How does a small helical protein hold on to a surface that mixes oily side chains with charged and polar ones? It has to cover the first kind without stranding the second away from water. That is the problem posed by our target, a methyl-accepting chemotaxis protein from Acidithiobacillus thiooxidans. Every structure and every change in binding here comes from computation, with nothing measured at the bench.

The target sequence: MADEVRSLAAHVQEATVEIRESMEQIADSGKAMQEKNSAVQEQTAGVDSVVQRLLDKSHHLRKMTTRLQFEATQETHQHFVEVALRESEKGTQALSPDHLPLPMDSHACRLGKWYDGTGRMQFASLRGFQDLAVPHQQIHQLAVQLLQAAQEDSPDLP

The starting binder, 65 residues long: MRSDDEVDRAAEAFRAWIRAWADFVLEWARHDGGDDDRRPIARRARRFYDRMMRFMPRFQRRRRR

Predicted complex (target, then binder):
Amino acid sequence: MADEVRSLAAHVQEATVEIRESMEQIADSGKAMQEKNSAVQEQTAGVDSVVQRLLDKSHHLRKMTTRLQFEATQETHQHFVEVALRESEKGTQALSPDHLPLPMDSHACRLGKWYDGTGRMQFASLRGFQDLAVPHQQIHQLAVQLLQAAQEDSPDLP
Amino acid sequence: MRSDDEVDRAAEAFRAWIRAWADFVLEWARHDGGDDDRRPIARRARRFYDRMMRFMPRFQRRRRR
């Protein structure tokens, strides 16, 4: 065999070995990349699961906060009316209106602030919500007027 | 001294507010995604209404002598 053909065959064989080694490195890198991609997908699914649980907890906390607000509203307005009615029986010794347990302005109490703010954003379309405004303003107005009349020398009606 | 008319007006305003508030809470309970949780919310609103109605007659009939 001519020496030139042997030299070419040796170069071809050496290149074939190098190509095979390169293909094995590419295959190993592809497998490692596949494993990393699978791990990222599992982590993403885990993150999605945590996000969904946090959203569910947020909805639950909102519901619980709203219940606590409504319970507080009931108790504070009951107390406000009880105080106003009891004080009105004392005549000129009654507390002045600015010592009532809620502000004279219905918009300044916690219910009024909620009604003008987040309550409106959530419930403005509800008829029961819309129907709160006038009665709420009226109980603040009439409680104040009741105490003002008790403390002033108003004429007695026959 | 306040007149009985002023007390009566205040009592009527309070009754109107109690009713409006109870109606709103019951409506809210229906909209809060209400399945098994609606009964406690509705019961709480009803209990509030009943408490306040029991409270009101006690102040409506005071007379001066």

The binder lays two helices against the target, the first supplying a row of aromatic side chains. Each mutant is made from the best design so far, the reference, and compared with it. Edits always refer to binder residues.

True or false: Val25Ile/Phe48Trp would cost the binder some of its binding. False; it is predicted to gain binding, and becomes the reference. On the first helix, Ile25 rests against the target's Phe70, which valine only grazed. On the second, Trp48 lies against the target's Gln74, as phenylalanine did. Both offer more surface to bury, but we cannot divide the credit.

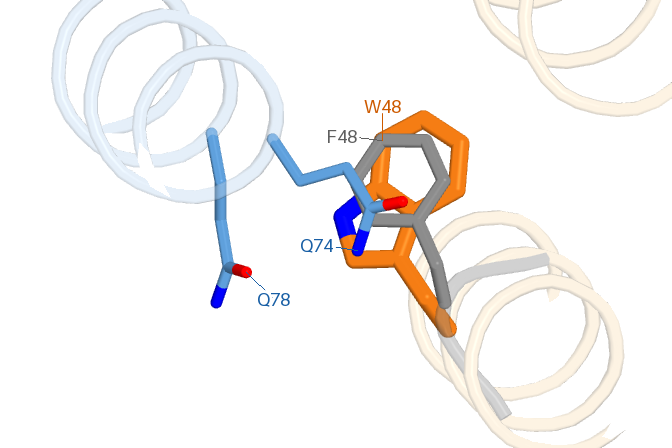
Phe48Trp beside the target's Gln74 and Gln78, with the old side chain in gray, the new in orange and target residues in blue. In every panel, a dashed line is a polar contact in that particular model; a bond that most other predictions lack is treated as absent in the text.

If we dropped Glu27Lys from the panel, would we miss a better binder? No; predicted binding falls steeply, and the mutant has no reliable placement. Glu27 touches the target's Leu126 and hydrogen-bonds to the backbone of its Gly128. A carboxylate can accept a bond from a backbone NH and lysine cannot, which may explain the loss.

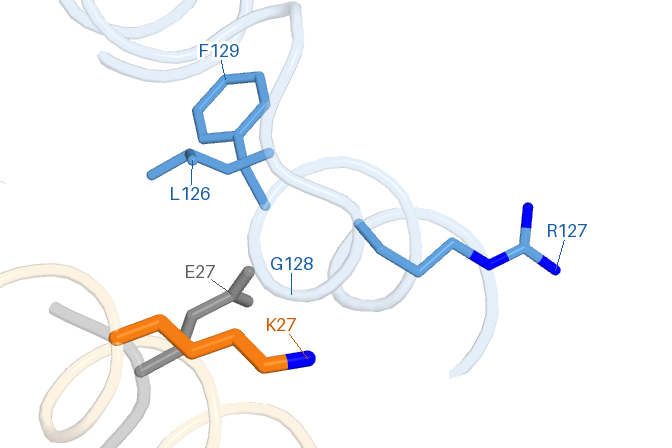
Glu27Lys with target residues Leu126, Arg127, Gly128 and Phe129.

What should we expect from Ala20Ile? Probably unchanged binding, so the reference stays. Alanine touches the target's Pro135, and isoleucine also reaches Asp131 and Leu132, while the binder's Ala13 loses the target's Gln138. There seems to be room here, but little reward for filling it.

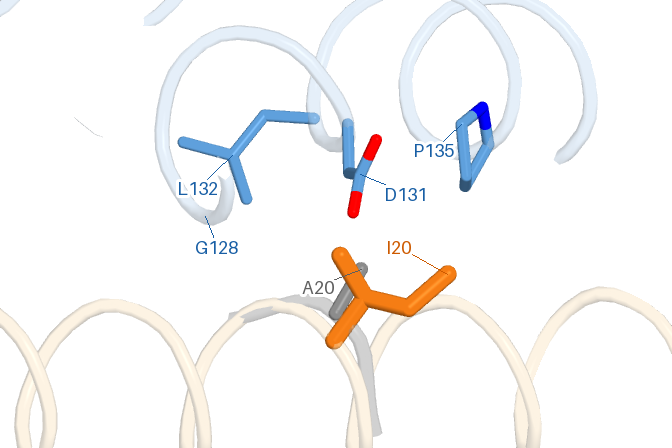
Ala20Ile with the target's Asp131, Leu132 and Pro135.

True or false: Met1Thr/Phe24Gln/Met52Asn would weaken binding. True, and the predicted loss is large, with no dependable bound structure. In the reference, Met1 hardly reaches the target, Met52 lies against its Gln78, and Phe24 nestles among its Phe70, Trp114, Phe123, Gly128, Phe129 and Leu132. A polar amide in that oily pocket is the likeliest culprit, though it is not tested alone.

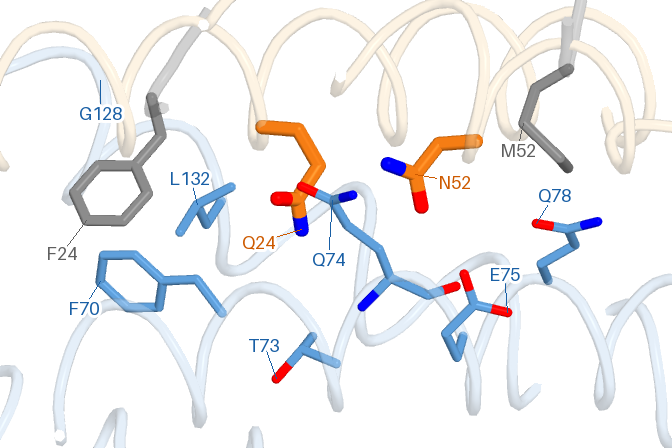
Phe24Gln and Met52Asn laid onto the earlier design's pose, with target residues including Phe70, Gln78 and Leu132.

Suppose we skip Phe14Tyr/Phe24Gln/Ile41Ala. Do we pass over an improvement? No; modelled binding declines sharply. The binder shifts, and Gln24 hydrogen-bonds to the backbone of the target's Phe129 but lacks the old contacts with Phe70, Phe123 and Gly128. Tyr14 loses the target's Leu85, and Ala41 its Arg67. One new hydrogen bond apparently cannot pay for so much lost packing.

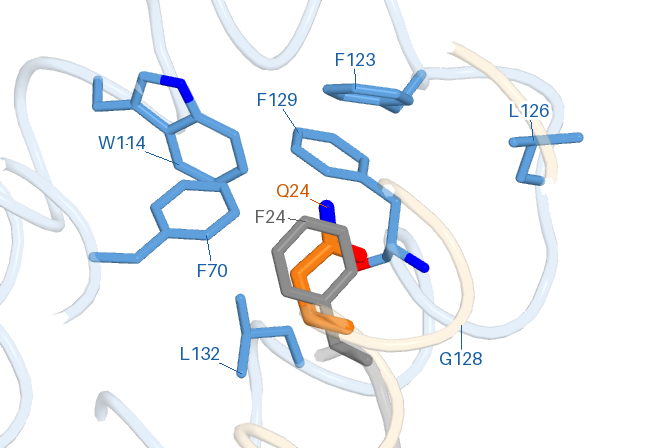
Phe24Gln among target residues including Phe70, Trp114, Phe123 and Phe129.

What is the expected outcome of Glu6Gly? Probably about the same binding, and we keep the reference. Near the start of the first helix, glutamate only brushes the target's Ala149, and glycine only brushes Leu146. This side chain seems to have little to lose.

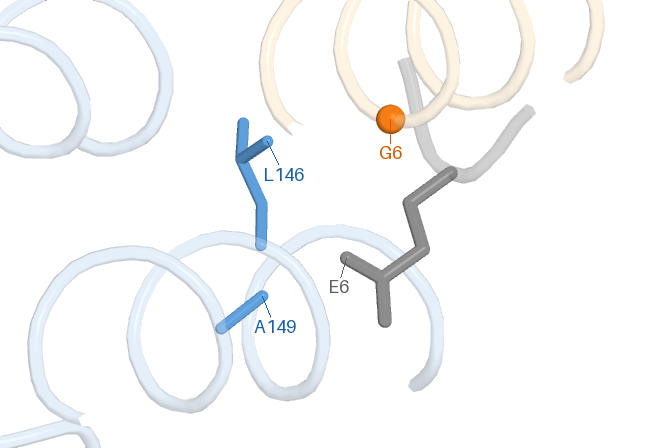
Glu6Gly near the target's Leu146 and Ala149.

True or false: Trp17Met/Glu27Tyr/Trp28Val would cost binding. True; the prediction is far poorer, and the binder finds no convincing position. Trp17 had sat among the target's His77, Leu111, Pro135, His136 and Ile139, and Trp28 against its Thr66, Arg67, Phe70 and Phe123. Two large rings and the carboxylate of Glu27 vanish together, so any of them could be responsible.

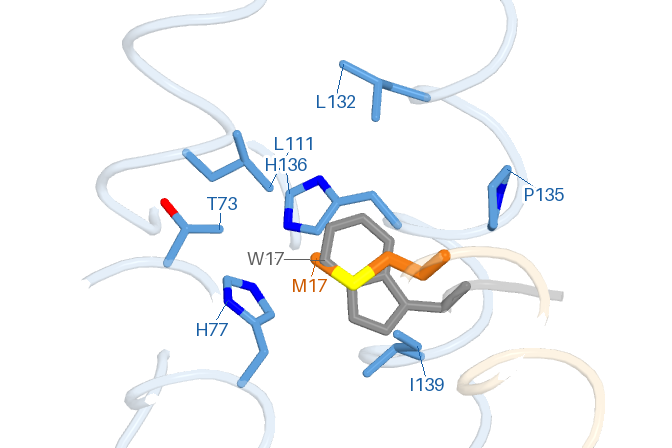
Trp17Met with target residues including His77, Leu111, His136 and Ile139.

Could we leave out Trp17Phe without missing a better binder? No, keep it; it is predicted to bind better and becomes the reference. Phenylalanine touches the same five target residues as tryptophan, so the smaller ring may simply fit more comfortably. Elsewhere, the binder's Asp37 gains a salt bridge to the target's Lys63, and Trp48 a hydrogen bond to its Gln78.

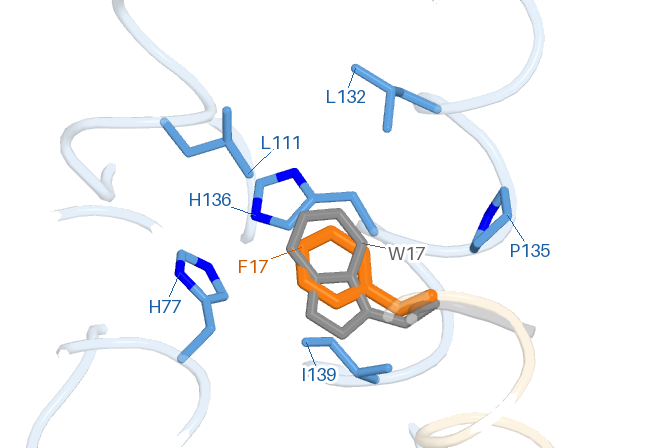
Trp17Phe with the target's His77, Leu111, Pro135, His136 and Ile139.

What is likely to come of Glu6Tyr? Probably no real change in binding, so it is not carried forward. Tyrosine lies against the target's Gln145, Leu146 and Ala149, where glutamate made only glancing contact. But the binder's Ala13 and Ala20 lose the target's Leu142 and Pro135, respectively, so gains and losses may cancel.

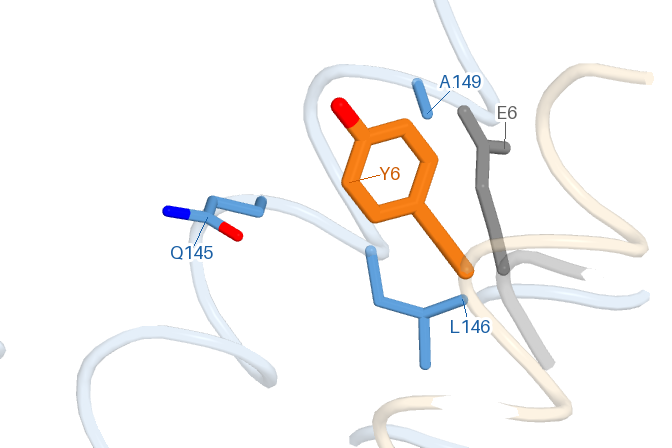
Glu6Tyr with the target's Gln145, Leu146 and Ala149.

True or false: Trp28Phe would give up some binding. False; computed binding improves, and we have a new reference. Both rings meet the target's Thr66, Phe70 and Phe123, and the binder's Arg51 gains a hydrogen bond to the target's Gln78. The local contacts do not explain the gain, though they suggest that one ring is enough here.

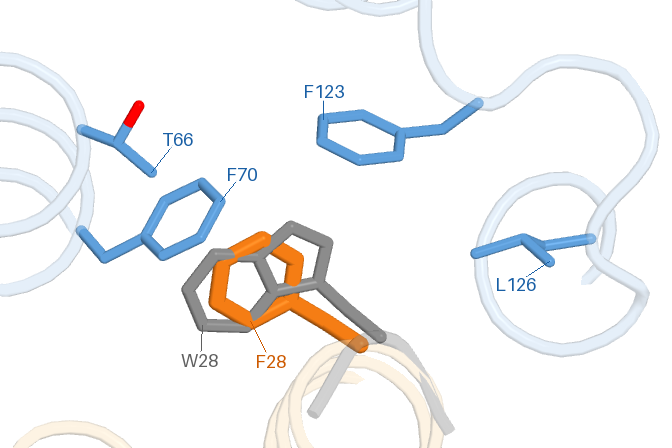
Trp28Phe with the target's Thr66, Phe70, Phe123 and Leu126.

Would striking Val7Ile from the panel lose us a better binder? No, it is predicted to bind about the same, and valine stays. Although larger, isoleucine makes less contact with the target's Leu146, while the binder's Arg9 picks up the target's Leu142. The extra carbon seems to find nothing useful to cover.

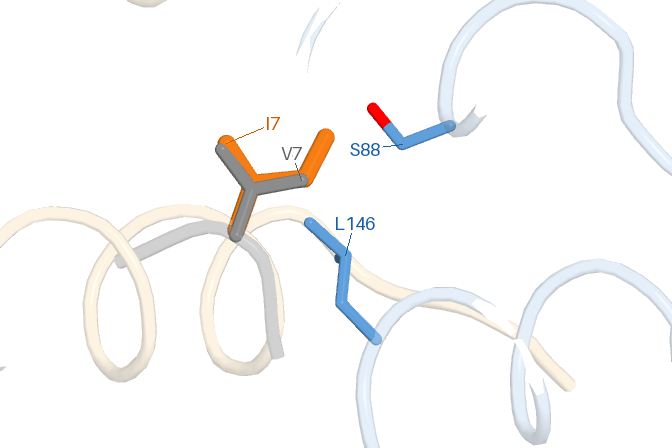
Val7Ile near the target's Ser88 and Leu146.

What do we expect of Phe24Leu? Probably much weaker binding, so the reference stands. Leucine keeps the target's Trp114, Gly128 and Phe129 but loses Phe70, Phe123 and Leu132. Further up the helix, the binder's Glu6, Ala10 and Ala13 also lose contacts. In this setting, the smaller side chain may unsettle how the whole helix sits.

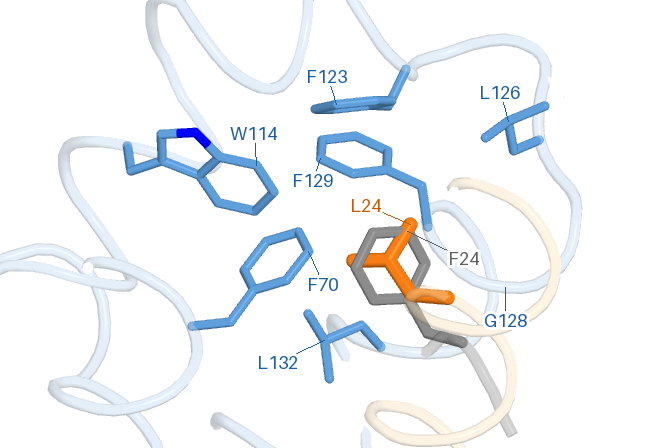
Phe24Leu among target residues including Phe70, Trp114, Phe123 and Phe129.

True or false: Ser3Leu/Phe24Leu/Phe59Glu would cost binding. False; predicted binding rises, and all three edits enter the reference. Leu3 covers the target's Ala149 and Ala150, where serine only skimmed Asp153. Leu24 touches the target's Leu126, Gly128 and Phe129, while the binder's Phe17 and Ile41 pick up the target's Leu132 and Phe70, respectively. Glu59 gives up phenylalanine's contacts with the target's Leu85, Arg86 and Glu89. Since Phe24Leu alone fares badly, one or both companion edits must change the balance. Leu3 may secure the start of the helix, but nothing isolates it.

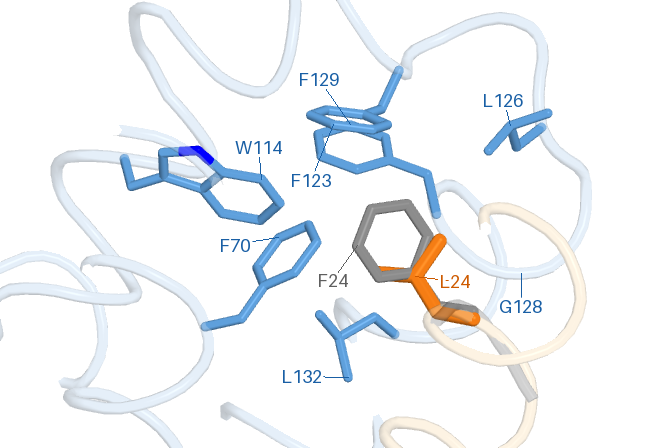
Phe24Leu with target residues including Leu126, Gly128 and Phe129.

If Ala10Leu were dropped, would an improvement go unnoticed? No; predicted binding falls a long way. Alanine touches the target's Leu142 and Leu146, whereas leucine reaches Val81, Leu85, Ile139, Leu142 and Ala143. Yet the binder's Arg9 loses its hydrogen bond to the target's Gln145, and Ala13 loses the target's Leu142. The added bulk probably acts as a wedge where the helices need to lie close.

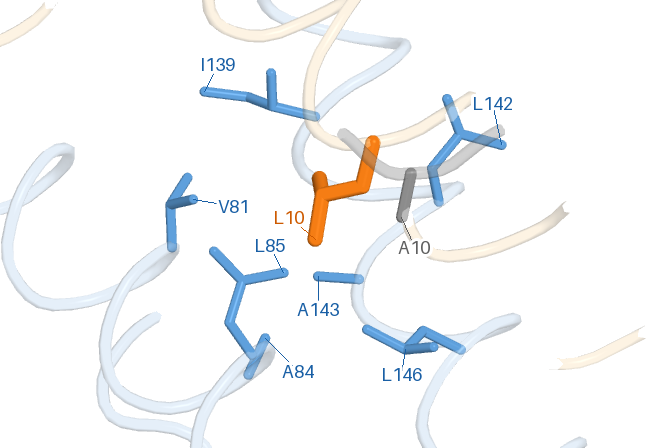
Ala10Leu among target residues including Val81, Leu85, Ile139 and Leu142.

What is the expected outcome of Glu6Leu/Ala16Leu? Probably greatly diminished binding, so neither edit is kept. Leu6 trades the target's Ala149 for Gln145 and Leu146, and Leu16 presses on its Pro135, which alanine hardly reached. Meanwhile Leu3 loses both target alanines, and Arg9 its hydrogen bond. The earlier tolerance at position 6 casts suspicion on Leu16, but either could be displacing the helix.

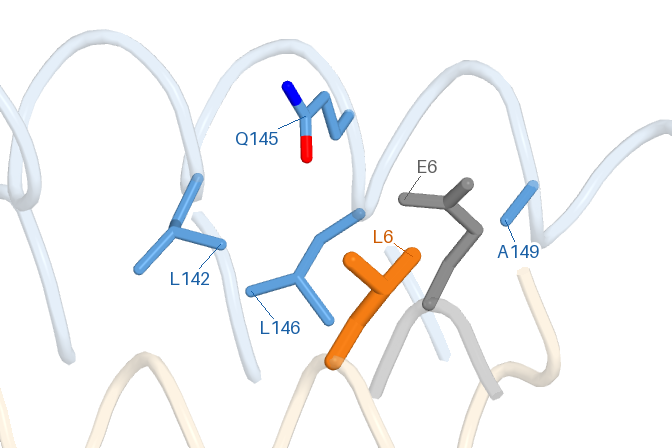
Glu6Leu with the target's Leu142, Gln145, Leu146 and Ala149.

True or false: Arg9Ala/His31Arg/Gly33Leu would reduce binding. True; binding is predicted to decline, and the reference remains. Ala9 keeps the target's Leu142 but cannot hydrogen-bond to Gln145. In the binder's loop, Arg31 improves on histidine's faint contact, meeting the target's Phe123, Leu126 and Gln122 backbone, and Leu33 newly reaches its Lys63. But the binder's Ala10 and Ala13 come away from the target's Leu142, so gains in the loop may come at the helix's expense.

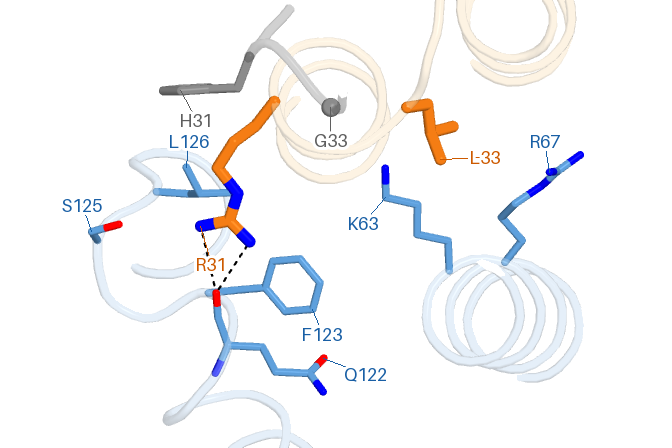
His31Arg and Gly33Leu with target residues including Lys63, Gln122, Phe123 and Leu126.

The best design overall therefore carries Ser3Leu/Trp17Phe/Phe24Leu/Val25Ile/Trp28Phe/Phe48Trp/Phe59Glu. It is predicted to bind far better than the starting design, with a confidently modelled interface.

Its sequence: MRLDDEVDRAAEAFRAFIRAWADLILEFARHDGGDDDRRPIARRARRWYDRMMRFMPREQRRRRR

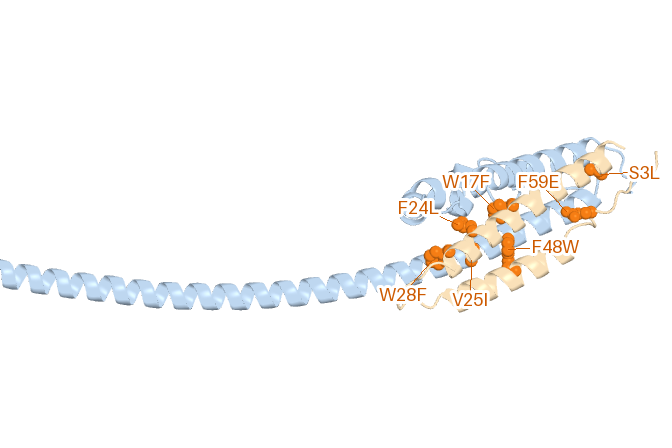
The final complex, with the target in pale blue, the binder in pale orange and side chains that differ from the start as orange spheres.

So what does this target want? The predictions favor a hydrophobic stripe along the binder's first helix: Phe14 against the target's Val81, Leu85 and Ile139, Trp21 against its Phe70 and Gln74, and phenylalanine rather than tryptophan at binder positions 17 and 28. Position 24 appears to need a hydrophobic side chain, with leucine favored only alongside Leu3 and Glu59. Ile25 and Trp48 are favored as a pair. Around this stripe, the binder's Glu27 bonds to the target's backbone at Arg127 and Gly128, while its Arg9, Arg44 and Arg51 pair with the target's Gln145, Glu71 and Gln78.

The predictions argue against lysine at binder position 27, bulk at 10, and the combinations that put glutamine at 24 or leucines at 6 and 16. Single edits at 6, 7 and 20 change little. An extra contact seems worth having only if the rest of the helix stays seated.